# Side-chain replacements in a minibinder against a DUF7660 protein

The starting design was a 92-residue helical minibinder, with its helices and loops resting against a DUF7660 domain-containing protein from Enterobacterales.

Target sequence: MKDDFHPPIDLTKSPVRNKEDIVKLINFLANDVRESPNEWQNNDLPRYLEAMASWIEDMDGFYKNINRPEPNIDWAGLADILQAAKVYE

Starting binder: SYRERLEKVVKIASEAIEKYRNDPTLYPDFMIAVSPPPGKPPTFAEMSEEEIEENLKRIKEKFTEILEWLKEKGDPKYDDAIKIVEEILSQI

Backbone model:
């Protein structure tokens, strides 16, 4: 099939499957916004948090639009993470 | 119709988000084409023709910026993503 196109996937990046993967993703994003802020729509903390809240409110529409099941998120755990990040060094 | 154009865009973008699911540089860019506008908007299936036209304008603006960024990088690793973005823009 001539149109069976497979763009190169960065083999150094794995699906987020566990605690270690999410830590790596968060560290990547922190470095990326520091190094390339103009490539981010929401490149300061208030804007980023507001966008996160808006996404959480609307994300069911995203999964419906792509015909994928909505992920099962531990909201209490997420709340602890966000609040700890305010104070943890 | 605008709906037919959006459906083609969504098909292309959905394939791209699967291909780039593990690439945090590119994955967010392709999420734009399949995300409802900010707030609590309806799903694409629930949008009026006017809302679809507005959404296509939003997608066009964002993907024009993305294309410019990808081309400015000048890195062959983005060649496949450039082709996909160009295909999305061609449907709008």
């Amino acid at each position: 099939m001539k149109d069976d196109f497979h763009p190169p996937i960065d083999l150094t990046k794995s699906p987020v499957r566990n605690k270690e993967d999410i830590v790596k993703l968060i560290n990547f994003l922190a470095n990326d916004v520091r190094e390339s802020p103009n490539e981010w729509q929401n490149n300061d903390l208030p804007r980023y948090l507001e966008a996160m809240a808006s996404w959480i409110e609307d994300m069911d529409g995203f999964y419906k639009n792509i015909n994928r099941p909505e992920p099962n998120i531990d909201w209490a755990g997420l709340a602890d993470i966000l609040q700890a990040a305010k104070v943890y060094e | 119709s605008y709906r037919e154009r959006l459906e083609k865009v969504v098909k292309i973008a959905s394939e791209a988000i699967e291909k780039y699911r593990n690439d945090p540089t590119l994955y967010p860019d392709f999420m734009i084409a399949v995300s409802p506008p900010p707030g609590k908007p309806p799903t694409f299936a629930e949008m009026s023709e006017e809302e679809i036209e507005e959404n296509l304008k939003r997608i066009k603006e964002k993907f024009t910026e993305i294309l410019e960024w990808l081309k400015e990088k000048g890195d062959p690793k983005y060649d496949d993503a450039i082709k996909i973005v160009e295909e999305i823009l061609s449907q709008i």

Binder Ile17, Met31, Val34, Ser35 and Pro36 covered a hydrophobic patch around target Trp55, Phe62 and Ile66, while binder Pro24 sat on target Leu25 and Phe28. A binder loop lay along target Lys64 and Asn65, and helix 3 reached target Glu39 and Gln41. However plausible they seem, all structures and binding effects here were computed, not measured.

## Candidate 1

The model suggested that Phe44→Leu lowered affinity for the target. This loop phenylalanine had rested against target Asn65 and hydrogen-bonded to it through the backbone. With leucine, the binder could not be placed reliably, hinting that the flat ring helped seat the loop. Phe44 stayed.

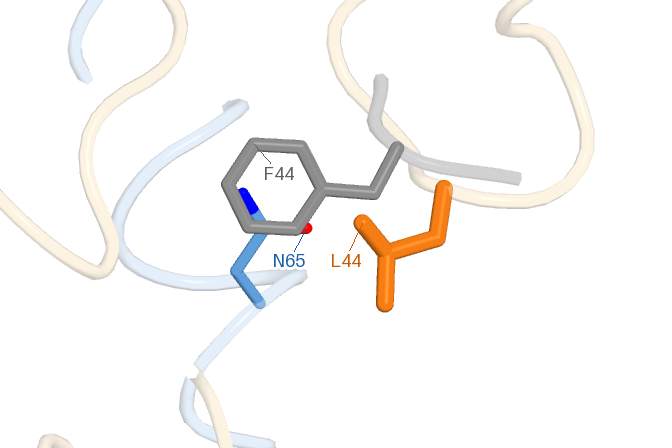
Phe44→Leu beside target Asn65, with the old side chain gray, the new one orange and the target residue blue. Here and below, any dashes link polar atoms that lie close in one sampled model; the text follows the consensus of the predictions, so the two can differ.

## Candidate 2

With Tyr20→Phe, Met31→Glu, Pro36→Lys and Thr43→Ile, predicted binding came out far weaker, with no dependable pose. Binder Met31 had covered target Trp55 and Phe62, Pro36 target Gly61 and Phe62, and Thr43 target Lys64; Tyr20 had no steady partner. Putting charges on a hydrophobic patch was probably costly, though no replacement was isolated. All were dropped.

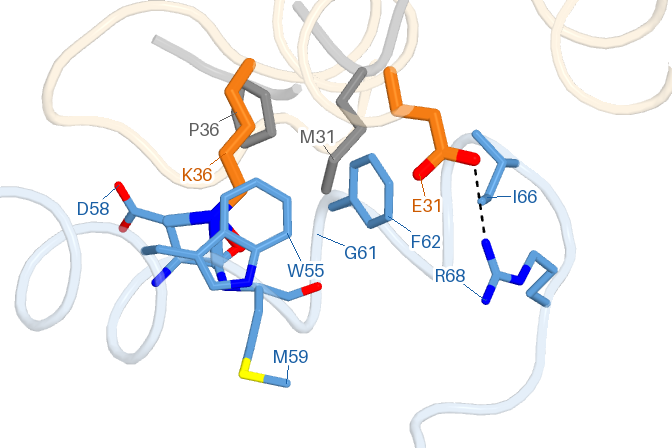
Pro36→Lys and Met31→Glu, with target residues including Trp55, Gly61 and Phe62.

## Candidate 3

Carrying Thr43→Asp, the binder was expected to attach far less firmly. The loop threonine had leaned on target Lys64, so an acid might have seemed a natural partner, yet no reliable pose emerged. The contacts did not explain why, and threonine remained.

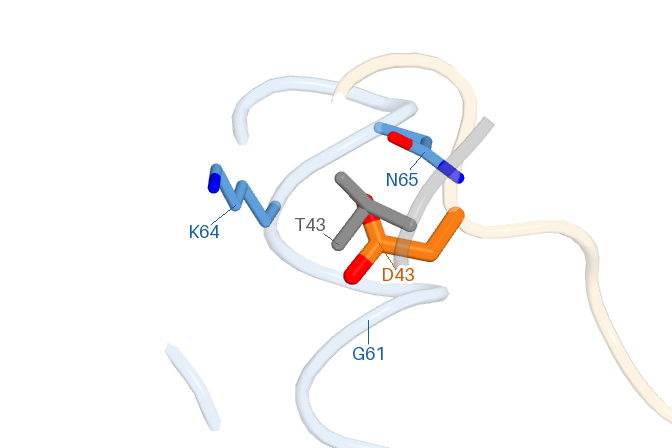
Thr43→Asp with target Gly61, Lys64 and Asn65.

## Candidate 4

Arg21→Tyr amounted to a predicted upgrade to binding and was carried forward. The loop arginine had sat near another positive charge, target Arg68. Tyrosine instead nestled against target Ile9, Leu11, Pro15 and Arg17, hydrogen-bonding to the last through both backbone and side chain.

The binder shifted: its Asn22 gained a hydrogen bond to target Arg17 and its Tyr27 one to target Arg68, while its Glu18 lost a salt bridge to that same Arg68. Reduced repulsion and new packing probably both helped.

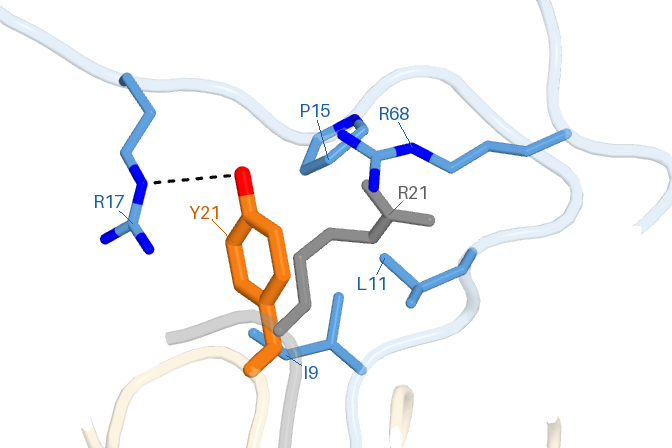
Arg21→Tyr with target Ile9, Leu11, Pro15, Arg17 and Arg68.

## Candidate 5

In modelled binding, Ser35→Pro made the binder far inferior to the best design so far. Serine had touched target Trp55, and the proline version had no trustworthy placement. Proline restricts the backbone and lacks an amide hydrogen, so it may have distorted this loop. Serine stayed.

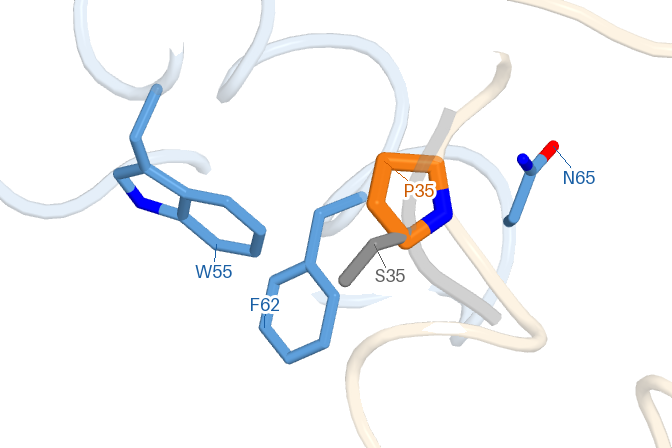
Ser35→Pro with target Trp55, Phe62 and Asn65.

## Candidate 6

Next came Asp23→Tyr, and the predicted call was sharply reduced binding. Neither residue made steady target contact from this loop position, but the pose moved. Binder Tyr21 lost its packing with target Ile9 and its hydrogen bonds to target Arg17, suggesting indirect damage. The replacement was discarded.

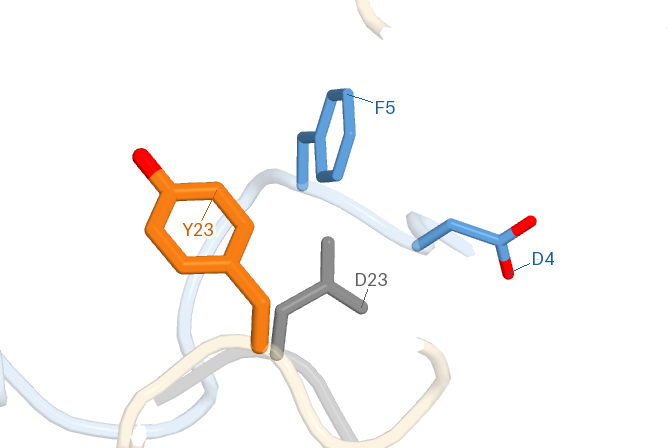
Asp23→Tyr with target Asp4 and Phe5.

## Candidate 7

The model indicated that Ile17→Leu raised affinity, and it was kept. From helix 1, isoleucine had only grazed target Leu11, Phe62 and Ile66, whereas leucine settled against the latter two. Binder Glu18 also gained hydrogen bonds to the backbone of target Ile9 and Leu11. Leucine branches farther from the backbone, which may have suited this hydrophobic surface.

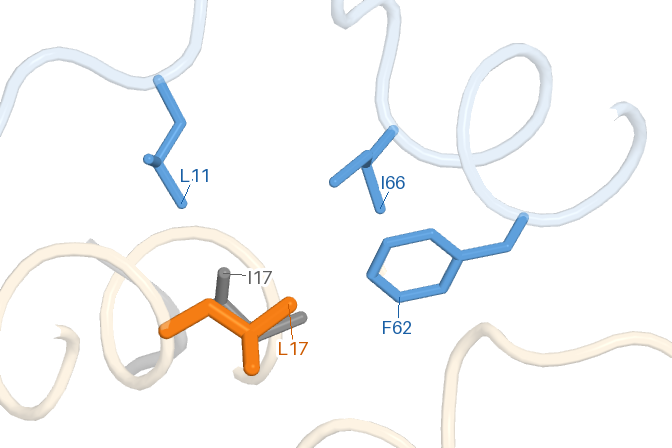
Ile17→Leu with target Leu11, Phe62 and Ile66.

## Candidate 8

With Val10→Thr, computed binding came out about equal to the best design so far. These similarly shaped residues both merely brushed target Asn65 from helix 1, so the hydroxyl apparently added little. Valine remained.

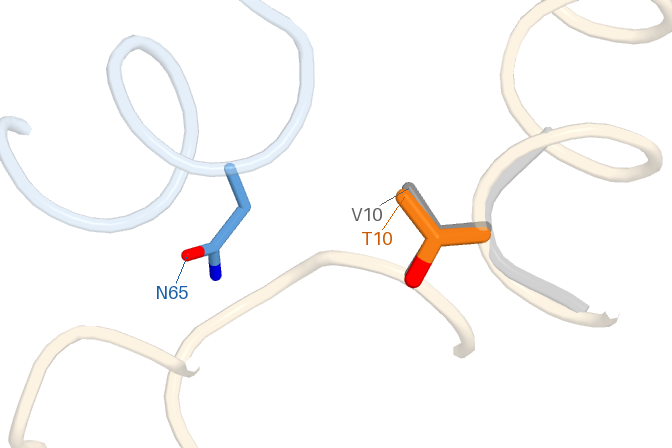
Val10→Thr with target Asn65.

## Candidate 9

Carrying Pro42→Asn, the binder was predicted to attach about as firmly as before. The loop traded a backbone hydrogen bond to target Asn65 for hydrogen bonds to target Asp60 and the backbone of target Asp58, which it also packed against. Binder Glu18 lost its backbone bond to target Ile9. Gains and losses perhaps cancelled, and proline stayed.

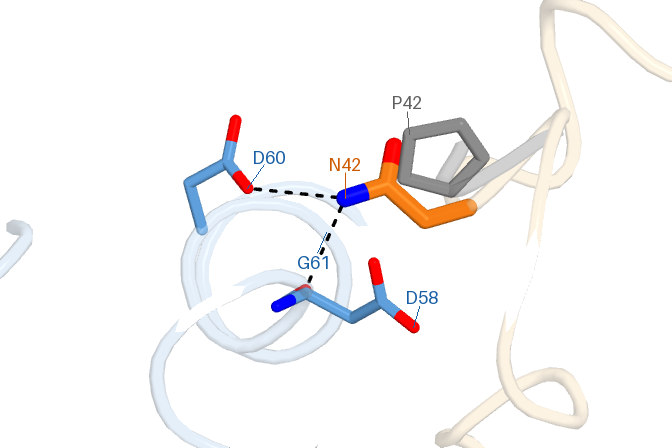
Pro42→Asn with target Asp58, Asp60 and Gly61.

## Candidate 10

Asn22→Leu counted as a downgrade in predicted binding and was dropped. Leucine could not keep this loop position's hydrogen bond to target Arg17 and lay against target Asp21 instead, probably a poor neighbour for a nonpolar group. Binder Glu18 also lost contact with target Ile9.

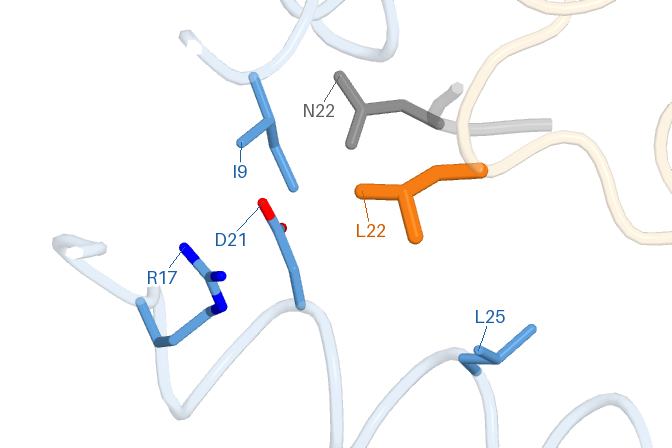
Asn22→Leu with target Ile9, Arg17, Asp21 and Leu25.

## Candidate 11

Together, Leu17→Ile, Pro42→Lys, Phe44→Tyr and Trp69→Glu made predicted binding far inferior. Binder Lys42 gained a salt bridge to target Asp60, and Tyr44 preserved the contacts with target Asn65. However, position 17 lost target Ile66, and in helix 3 Glu69 scarcely reached target Glu39, tryptophan's former hydrogen-bond partner. Undoing the helpful leucine and pairing two acids were plausible, unseparated causes. None was kept.

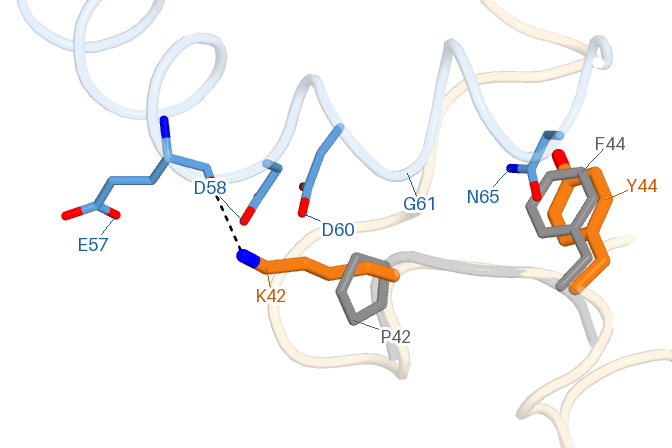
Pro42→Lys and Phe44→Tyr with target Glu57, Asp58, Asp60, Gly61 and Asn65.

## Candidate 12

For Pro24→Ala, Phe44→Tyr, Ile59→Leu and Trp69→Ile, the predicted call was greatly reduced binding. The smaller binder Ala24 held target Phe28 but lost target Leu25, and Ile69 touched target Glu39 without hydrogen-bonding. Binder Tyr44 kept the existing contacts, while position 59 had no steady ones. Blame could not be assigned to one replacement, and the set was dropped.

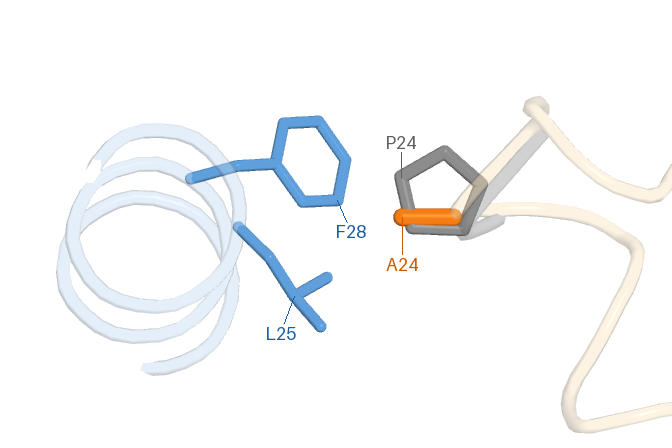
Pro24→Ala with target Leu25 and Phe28.

## Candidate 13

The model suggested that Tyr27→Asn left affinity much lower. From helix 2, tyrosine had hydrogen-bonded to target Arg68, a distance asparagine was presumably too short to span. Binder Glu18 also lost its hydrogen bonds to target Ile9 and Leu11. Tyrosine stayed.

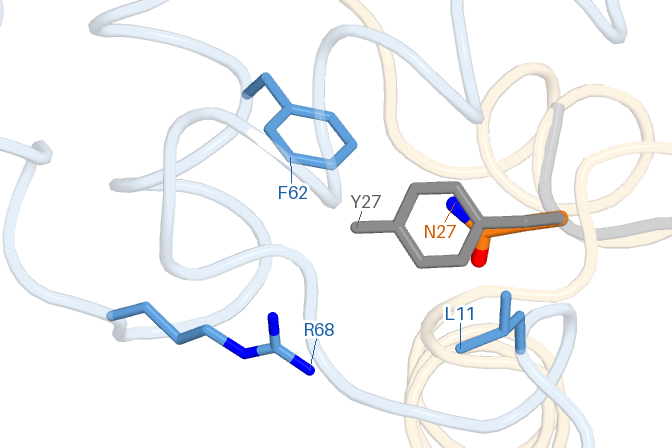
Tyr27→Asn with target Leu11, Phe62 and Arg68.

## Candidate 14

With Pro38→Lys, Thr43→Ala, Ser48→Thr and Trp69→Arg, predicted binding came out stronger, and all were carried forward. In the binder's loops, Lys38 newly skimmed target Ser54, Ala43 still rested on target Lys64, and position 48 remained without a steady partner. Binder Arg69 lay against target Glu39 but lost tryptophan's hydrogen bond. Opposite charges may have helped there, although no new salt bridge appeared and no single replacement could be credited.

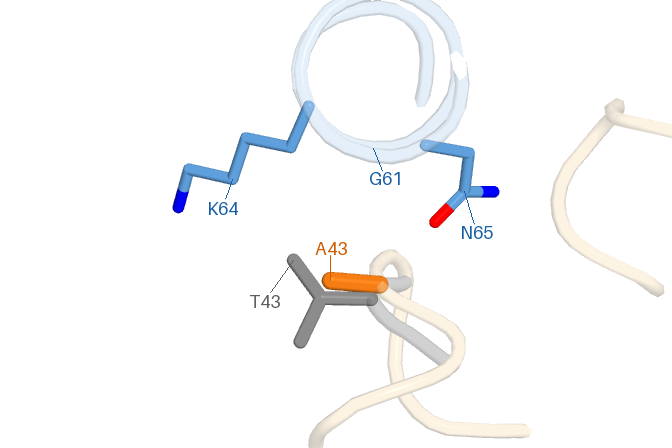
Thr43→Ala with target Gly61, Lys64 and Asn65.

## Candidate 15

Carrying Ser90→Lys, the binder was expected to hold on with roughly equal firmness. Neither residue engaged the target from helix 4, and binder Asn22 lost contact with target His6 at little apparent cost. Serine remained.

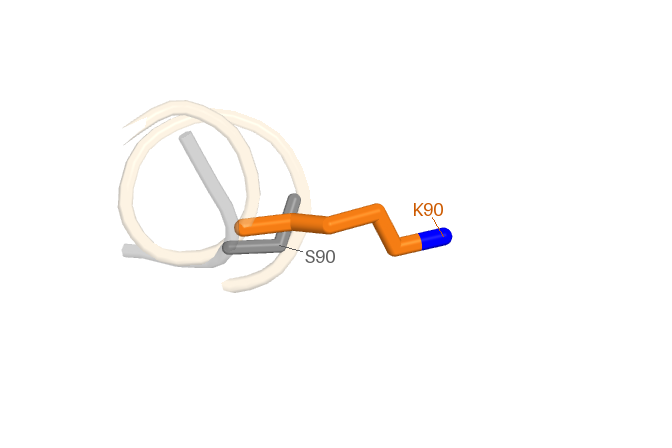
Ser90→Lys, with no target residue near enough to draw.

## Candidate 16

Phe44→Asn registered as a downgrade in modelled binding and was not kept. Asparagine preserved the contacts with target Asn65 and even added a hydrogen bond, but binder Leu17 lost target Ile66 and binder Asn22 lost target His6. As with leucine at position 44, the result suggested that the ring helped position the wider interface.

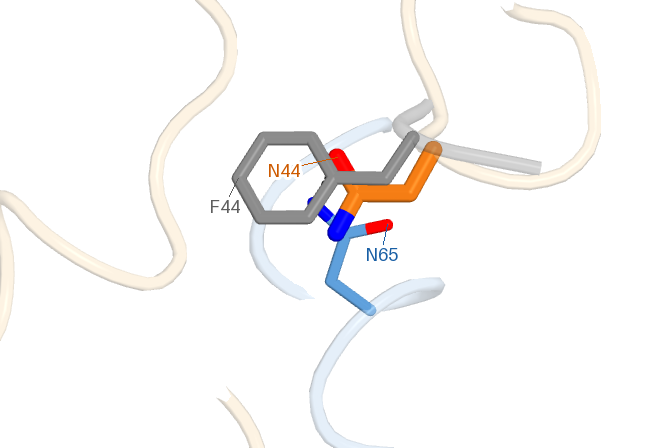
Phe44→Asn with target Asn65.

## Candidate 17

In predicted binding, Lys77→Arg left the binder on par with the best design so far. This helix 4 replacement preserved the charge, and neither side chain contacted the target consistently. Lysine stayed.

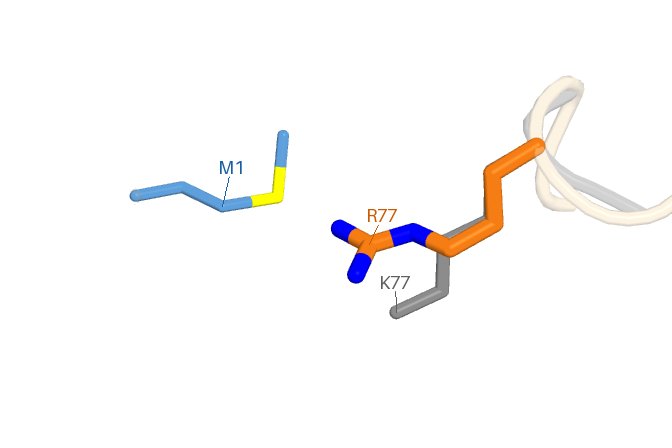
Lys77→Arg with target Met1.

## Candidate 18

For Val34→Thr, Pro36→Ser, Lys38→Gln and Phe44→Glu, the predicted call was a steep drop in binding. Binder Thr34 kept valine's contacts, but Ser36 lost target Phe62 and only grazed target Asp58. Binder Gln38 and Glu44 had no steady partners, and packing with target Lys64 and Ile66 was lost at binder Ala43 and Leu17. Making the contact surface more polar probably loosened it, though individual effects were unresolved. All were discarded.

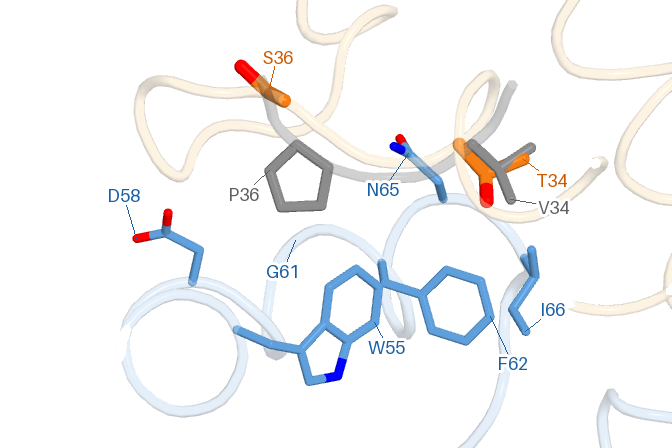
Val34→Thr and Pro36→Ser, with target residues including Asp58, Phe62, Asn65 and Ile66.

## The final design and what the target wanted

Candidate 14 was the overall best, with a confidently modelled interface and far better predicted binding than the start. It carried Ile17→Leu, Arg21→Tyr, Pro38→Lys, Thr43→Ala, Ser48→Thr and Trp69→Arg.

Final binder: SYRERLEKVVKIASEALEKYYNDPTLYPDFMIAVSPPKGKPPAFAEMTEEEIEENLKRIKEKFTEILERLKEKGDPKYDDAIKIVEEILSQI

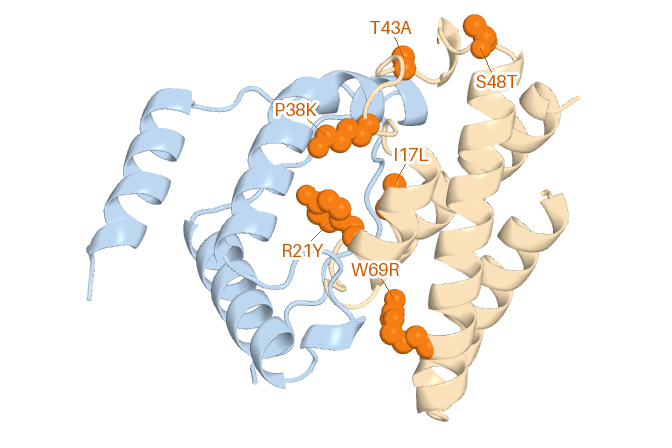
The final complex, with the target pale blue, the binder pale orange and side chains that differ from the start as orange spheres.

The predictions favored nonpolar cover for target Trp55, Phe62 and Ile66, supplied by binder Leu17, Met31, Val34 and Pro36, with binder Pro24 on target Leu25 and Phe28. Of these, only position 17 was varied alone. Around that core, they favored binder Tyr21 for packing and hydrogen bonding, Asn22 and Tyr27 as partners for the target's arginines, and Phe44 against target Asn65. Alanine at binder position 43 and arginine at 69 were supported only as part of a group.

They disfavored proline at binder position 35, aspartate at 43, tyrosine at 23 and loss of the ring at 44. Charges on the hydrophobic patch, or a positive charge beside target Arg68, also looked worth avoiding. An extra hydrogen bond alone did not ensure better predicted binding.